Engineer: The target is a DNA-binding MarR family transcriptional regulator from Actinomycetes.

Target sequence: MLQKNTTKRIGYWLLHLHQQFDAATGALLHEQRLTRRDWQILHALQIGLGSVAELDAAFAPFLVADGARTYQPIVDDFTARGWVESAGAALRLTAAGEAAHERAEALVNAHADDSLRGITEEEFLAANAVLAKISANIDTD

Starting minibinder: MKELSKERLKELLLKYIERKGLKNREDVLIDIAFNGIDNPYIVEAYRTLSDEEIDNILKKVEEKR

Co-folded model of the target and the binder:
């Protein structure tokens, strides 16, 4: 639905899309018994972050919003599931953890691909550039 | 809360580029547009590192092929 009389206002689509992505991503990840944050931590470990300290640093903007001081509890849960092993502070994914990551990534990627059906890369990049400019214009500094 | 060092960001971006098969800065930008929400440390790397530093990382990955 296009917004009449509000072509300079983008808030309907921003709120609506945010809610849609959160709901869809949450549902997909719940089938794998993961929260969105769980997925992000699992993915970071697969990429190569190797300690809780690094995870806390990498996701620092989200800790306050999550009401957390550390993501140690997520790592503890992954360890209990057999997905993560540790040597002191060093963390590694097990074979089971790699498999869990692969399943979650496939679902996330398929949803992302589906949401962009019929949209060219040029269109997608242009939309992101516009949003970035709007964000810069709103910045009060 | 500690921030990731610039050196660590370079290492993570290198691993990321290698795993994703990214070939140039345009590929990195496109990937961040799709995947940055789930990879805040890669977004931070892209924003923190200079174009020259990113080009050097891309060159290192290419040399591994």
């Amino acid at each position: 639905m296009l917004q009449k009389n509000t072509t300079k206002r983008i808030g309907y689509w921003l709120l609506h899309l945010h809610q849609q992505f959160d709901a869809a991503t949450g549902a997909l990840l719940h089938e794998q018994r993961l929260t969105r944050r769980d997925w992000q931590i699992l993915h970071a470990l697969q990429i190569g972050l190797g300690s809780v300290a690094e995870l806390d640093a990498a996701f620092a903007p989200f800790l306050v919003a999550d009401g957390a001081r550390t993501y140690q509890p997520i790592v503890d849960d992954f360890t209990a599931r057999g997905w993560v092993e540790s040597a002191g502070a060093a963390l590694r994914l097990t074979a089971a953890g790699e498999a869990a990551h692969e399943r979650a990534e496939a679902l996330v990627n398929a949803h992302a691909d589906d949401s962009l059906r019929g949209i060219t890369e040029e269109e997608f990049l242009a939309a992101n550039a516009v949003l970035a400019k709007i964000s810069a214009n709103i910045d009060t500094d | 809360m500690k921030e990731l060092s610039k050196e660590r960001l370079k290492e993570l971006l290198l691993k990321y580029i290698e795993r994703k098969g990214l070939k140039n800065r345009e590929d990195v930008l496109i990937d961040i547009a799709f995947n940055g929400i789930d990879n805040p440390y890669i977004v931070e790397a892209y924003r923190t590192l200079s174009d020259e530093e990113i080009d050097n990382i891309l060159k290192k990955v290419e040399e591994k092929r």

Analyst: All structures and binding changes here are computational predictions rather than measurements.

Engineer: In the first trial, which direction does affinity for the target move with the binder edit I30V?

Analyst: It is predicted to stay about level. Ile30, in the binder's second helix, rests against the target's Glu121 and Leu125, and valine reaches both despite being a carbon shorter. Either branched side chain seems adequate, and the starting design is kept.

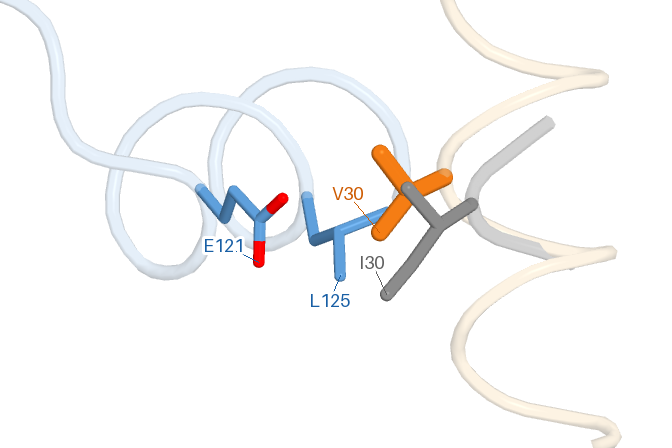
The I30V edit, with the old side chain in gray, the new one in orange, and target residues Glu121 and Leu125 in blue. Dashes in these pictures mark polar contacts in a single prediction; the text goes by what most predictions agree on, which may be fewer bonds.

Engineer: Rank L4M against the starting design: which binds more strongly?

Analyst: The starting design is expected to, so it stays. Leu4, in the binder's opening loop, lies against the target's Glu54, Ala57 and Ala58. Methionine loses Ala57, and a backbone hydrogen bond between binder Ile37 and target Gln40 also goes. The flexible, unbranched side chain may fit this patch less snugly.

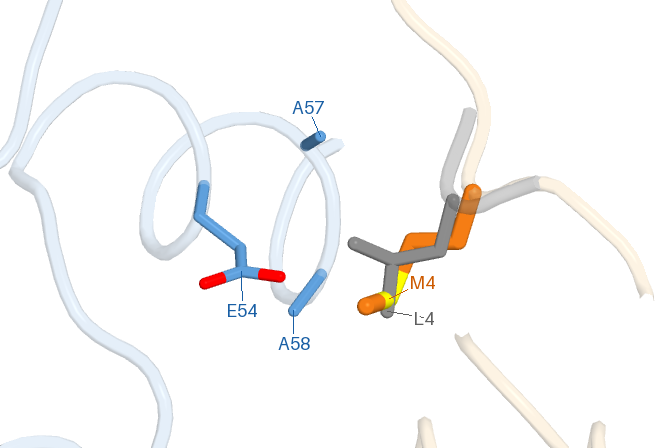
The L4M edit beside target residues Glu54, Ala57 and Ala58.

Engineer: Is binding gained or reduced with R19Y and I37Q together?

Analyst: Gained, by a large predicted margin. In the binder's first helix, Arg19 hydrogen bonds to the backbone of target Gln46 and Ile47. Tyrosine gives up those bonds but still lies against both residues, and adds packing and a hydrogen bond with target Glu105.

Binder Ile37 meets the target's Arg36 and Gln40, which Gln37 only grazes, and binder Asn39 loses its hydrogen bond to target His43. Tyrosine looks the likelier source of the gain, though this trial cannot separate the edits. Both enter the best design so far.

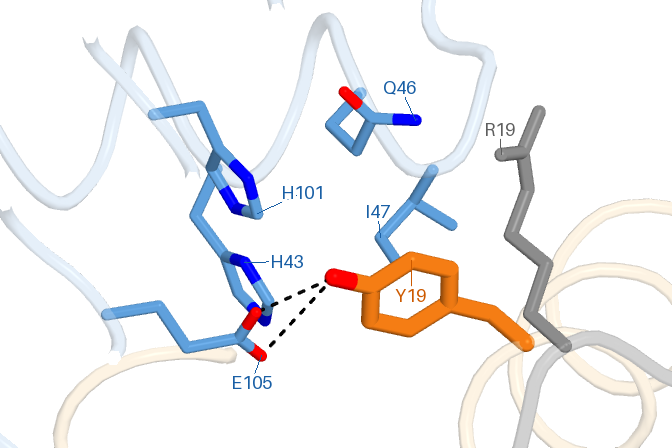
The R19Y edit with nearby target residues, including Gln46, Ile47 and Glu105.

Engineer: What happens to binding when E3Y and R8N are added?

Analyst: It is predicted to fall sharply, so neither is kept. Binder Arg8 forms a salt bridge with target Glu54 and a hydrogen bond to the backbone of target Gly48. The short, neutral asparagine makes no lasting contact. Binder Tyr3 finds target Pro61, whereas Glu3 only brushes target Ala57, but that apparently cannot compensate.

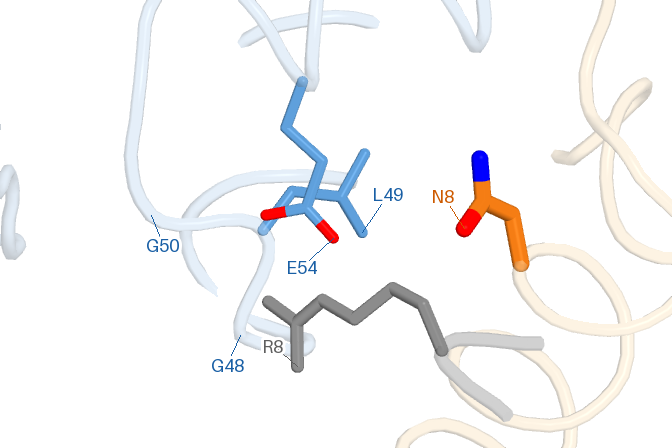
The R8N edit near target residues Gly48, Leu49, Gly50 and Glu54.

Engineer: Is F34K a gain-of-affinity edit?

Analyst: Yes, modelled affinity improves, and Lys34 joins the best design so far. In the binder's second helix, Phe34 touches the target's Ala112, Leu116 and Phe124. Lysine keeps the last two, presumably through its hydrocarbon stem. Its charge may suit the target's nearby Asp113 and Glu121, but no salt bridge appears here, so the contacts leave the gain unexplained.

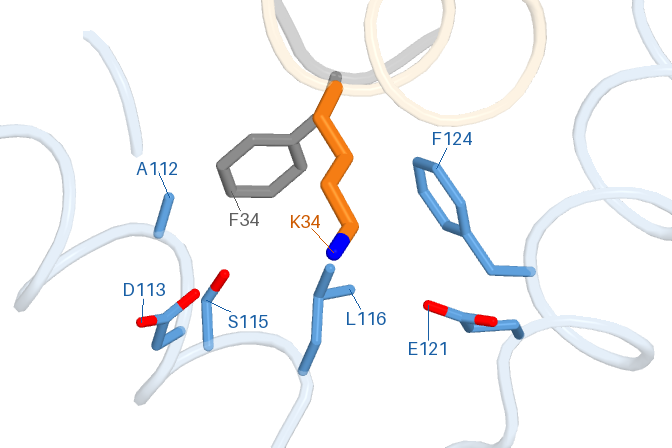
The F34K edit among target residues including Ala112, Asp113, Leu116, Glu121 and Phe124.

Engineer: Which way does affinity move with R8L plus Y41L?

Analyst: Steeply downward in the prediction, and both are discarded. Tyr41, in the binder's third helix, nestles against the target's Ala44, Leu49, Ala58 and Phe59. Leucine would offer less surface there, and could not reproduce the salt bridge of binder Arg8. The variant cannot be placed reliably on the target, so its contacts and each edit's share are unknown.

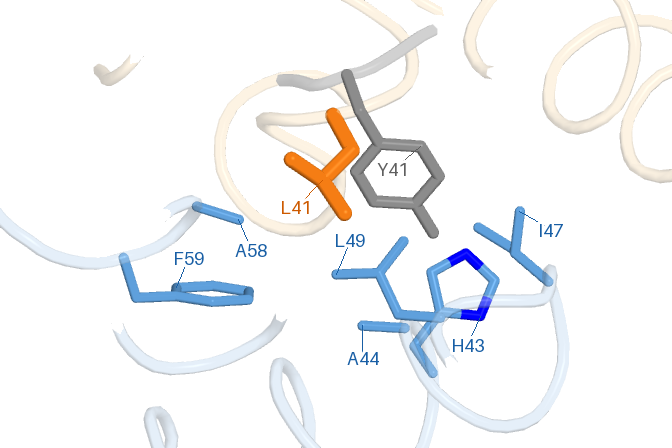
The Y41L edit with target residues including Ala44, Leu49, Ala58 and Phe59.

Engineer: Which binds more strongly, L12H or the best design so far?

Analyst: The best design so far, by prediction, so Leu12 stays. Both side chains touch target Leu49 from the first helix. With histidine, however, binder Leu4 loses target Glu54, and binder Arg8 loses its bond to target Gly48. A more polar residue against Leu49 may unsettle these neighbors.

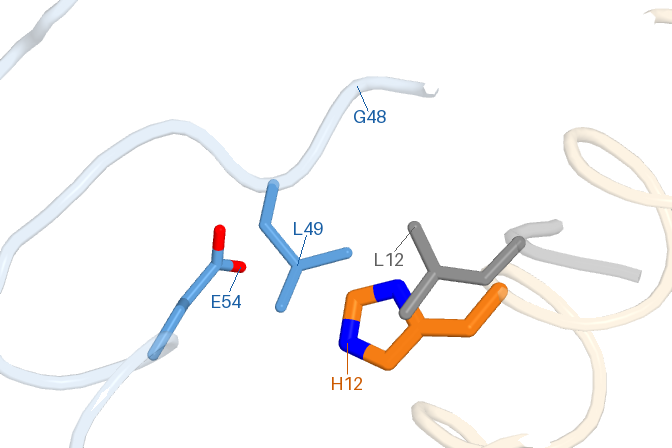
The L12H edit beside target residues Gly48, Leu49 and Glu54.

Engineer: Does Y41A alone gain or reduce binding?

Analyst: It greatly reduces computed binding and is dropped. Alanine keeps target Leu49 but no longer reaches Ala44, Ala58 or Phe59. Binder Leu4 and Tyr19 each lose some packing too, and new contacts elsewhere don't make up the difference. This single edit suggests that the large ring helps seat the wider interface.

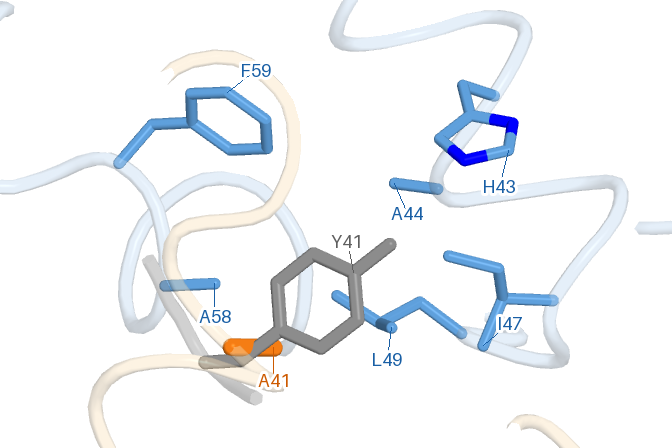
The Y41A edit with target residues including Ala44, Leu49, Ala58 and Phe59.

Engineer: What happens to binding in the variant with K15M and A33G?

Analyst: It is expected to stay about the same, and neither edit is adopted. Binder position 15 only skims the target's Ile47 and Gly48, as lysine or methionine. Binder Ala33 sets its methyl against target Phe124 and Asn128, and glycine nearly loses that contact, which suggests it contributes little.

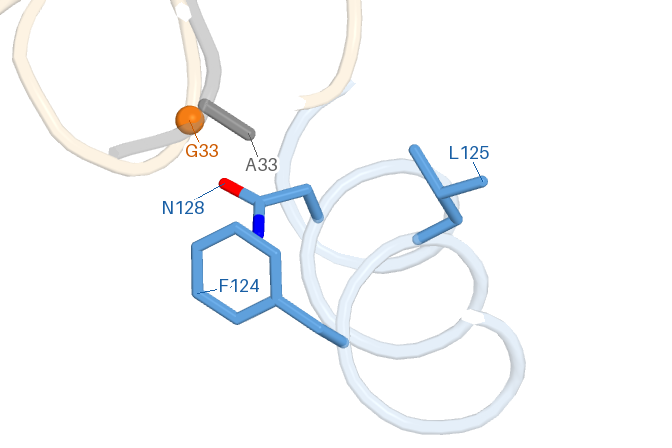
The A33G edit near target residues Phe124, Leu125 and Asn128.

Engineer: Does L4F raise affinity?

Analyst: No, predicted affinity is essentially unchanged, so leucine remains. Phenylalanine covers the same target residues, Glu54, Ala57 and Ala58, while binder Pro40 loses touch with target Phe62. The patch seems to accept a larger hydrophobic group without rewarding it.

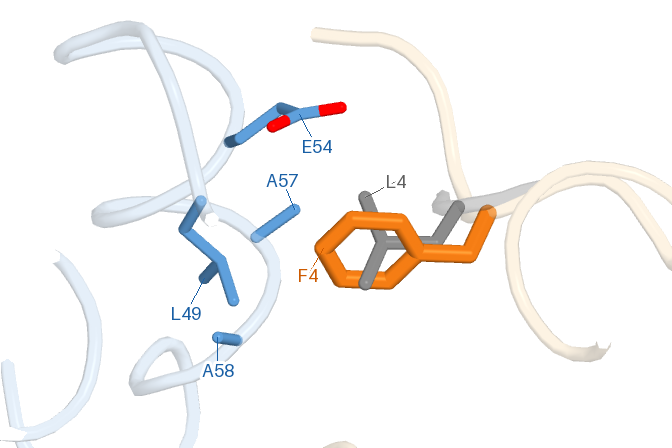
The L4F edit beside target residues Leu49, Glu54, Ala57 and Ala58.

Engineer: Where does affinity go with R8K?

Analyst: Almost nowhere in the model, and arginine is retained. Lysine preserves both the salt bridge to target Glu54 and the hydrogen bond to the backbone of target Gly48, so either long, positive side chain appears to serve. Some extra packing appears, as does a salt bridge from binder Lys34 to target Glu121, without a clear benefit.

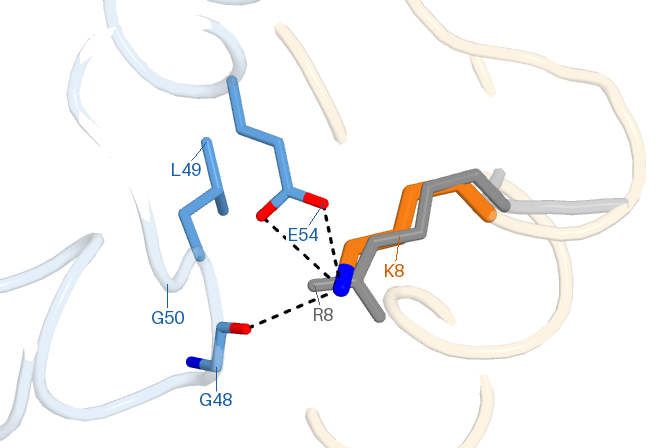
The R8K edit near target residues Gly48, Leu49, Gly50 and Glu54.

Engineer: How does L4T with K34R rank against the best design so far?

Analyst: The variant is predicted to bind more weakly and is set aside. Binder Arg34 keeps lysine's contacts with target Leu116 and Phe124 and adds a salt bridge to target Asp113. The small Thr4, though, loses target Glu54 and hardly reaches Ala57 and Ala58. That loss may outweigh the bridge, but arginine's own effect isn't isolated.

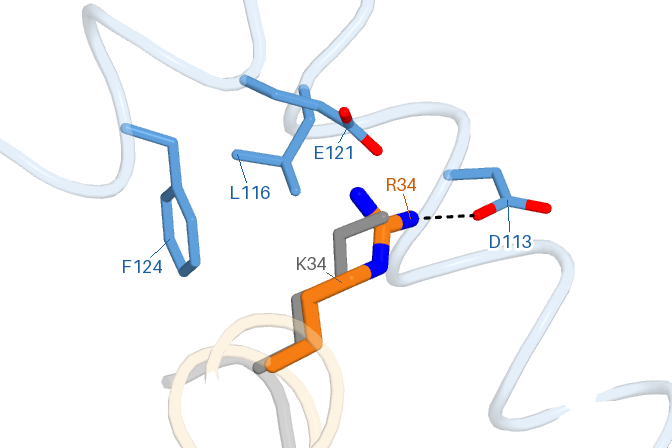
The K34R edit among target residues Asp113, Leu116, Glu121 and Phe124.

Engineer: Is binding gained or reduced with M1R and L12Q?

Analyst: Reduced, according to the prediction, so neither carries forward. Binder position 1 has no stable target contact before or after. Gln12 keeps leucine's contact with target Leu49 and adds packing and a backbone hydrogen bond at target Gly48. The contacts don't explain the drop, though together with L12H it hints that this spot prefers a nonpolar side chain.

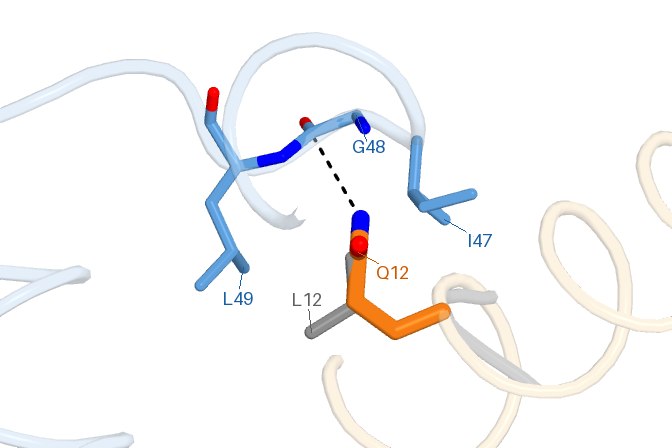
The L12Q edit beside target residues Ile47, Gly48 and Leu49.

Engineer: What becomes of binding with K15L and Y19V?

Analyst: Modelled binding drops a long way, and the pair is rejected. Binder Leu15 stays at the fringe, as lysine does. Val19 keeps only target Ile47, giving up tyrosine's contacts with Gln46 and Glu105, and binder Asp38 loses its hydrogen bond to target Trp39. Valine's short reach and lack of a hydroxyl are the likely cause.

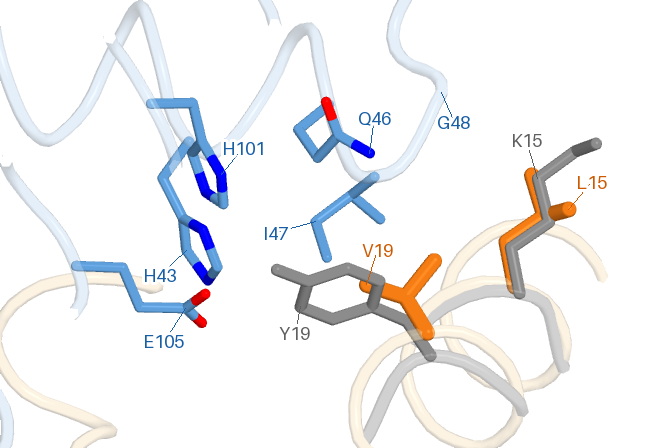
The Y19V and K15L edits with target residues including Gln46, Ile47, Gly48 and Glu105.

Engineer: Is Y16F an affinity-raising edit?

Analyst: No, computed affinity holds about steady, and Tyr16 stays. Either ring leans on target Ile47 from the binder's first helix, so the hydroxyl seems dispensable here.

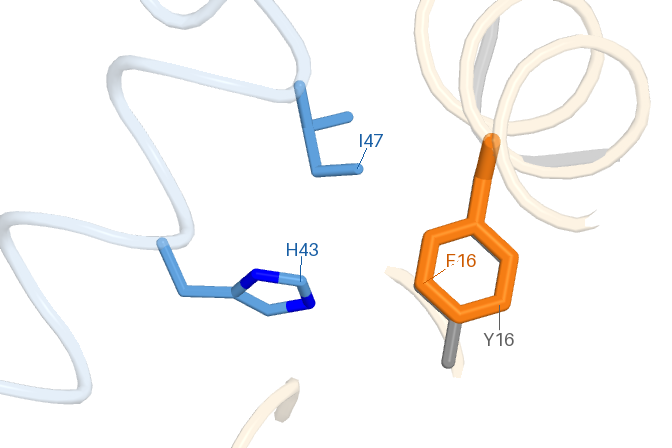
The Y16F edit near target residues His43 and Ile47.

Engineer: In which direction do K2E and Y19R take affinity?

Analyst: Far downward, the model predicts, so neither is kept. Binder position 2 scarcely meets target Ala57 either way. Arg19 recovers its bonds to the backbone of target Gln46 and Ile47 but loses Glu105. With binder Gln37 still present, this supports tyrosine as the source of the earlier gain, although K2E's charge reversal could also matter.

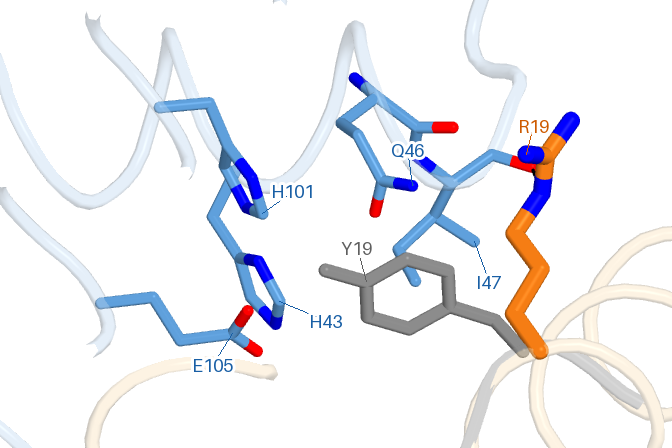
The Y19R edit with target residues including Gln46, Ile47 and Glu105.

Engineer: Between L4S and the best design so far, which binds more strongly?

Analyst: The best design so far, by a wide predicted margin. Serine holds none of leucine's contacts with target Glu54, Ala57 and Ala58, and a new backbone hydrogen bond between binder Gln37 and target Gln40 doesn't rescue it. The loop probably needs a sizeable hydrophobic anchor, and Leu4 stays.

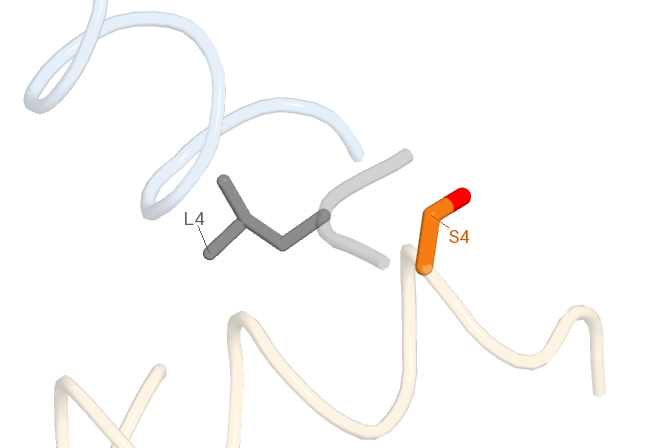
The L4S edit, with the old binder laid onto the new pose and no target residue close enough to draw.

Engineer: Which design is best overall?

Analyst: The one carrying R19Y, F34K and I37Q. It is predicted to bind far better than the start, with a confidently modelled interface.

Final sequence: MKELSKERLKELLLKYIEYKGLKNREDVLIDIAKNGQDNPYIVEAYRTLSDEEIDNILKKVEEKR

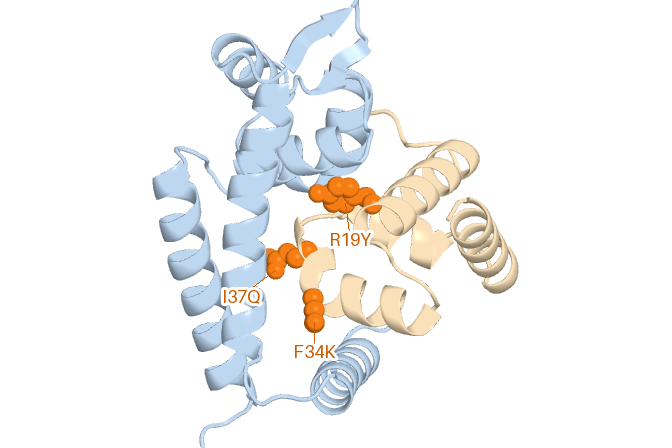
The whole final complex, with the target in pale blue, the binder in pale orange, and the side chains changed by R19Y, F34K and I37Q as orange spheres.

Engineer: What does this target want from a binder?

Analyst: The predictions favor substantial side chains around the target's stretch from Ala44 to Phe59. On the binder, that means leucine or phenylalanine at position 4, leucine at 12, and tyrosine at 41. They also favor arginine or lysine at 8 to engage target Glu54 and Gly48, and tyrosine at 19 to span target Gln46, Ile47 and Glu105, though the evidence for needing those two comes from paired edits.

At binder position 34, lysine is preferred to phenylalanine, while 16 and 30 tolerate conservative swaps. Binder Asp38 bonds with the target's Arg36, Trp39 and Gln40, and binder Pro40 rests on target Phe59 and Phe62, but no trial tests either.

The predictions argue against small side chains at binder positions 4, 19 and 41, methionine at 4, arginine at 19, polar residues at 12, and removing the positive charge at 8. They favor preserving these anchors over trading them for an extra hydrogen bond or salt bridge elsewhere.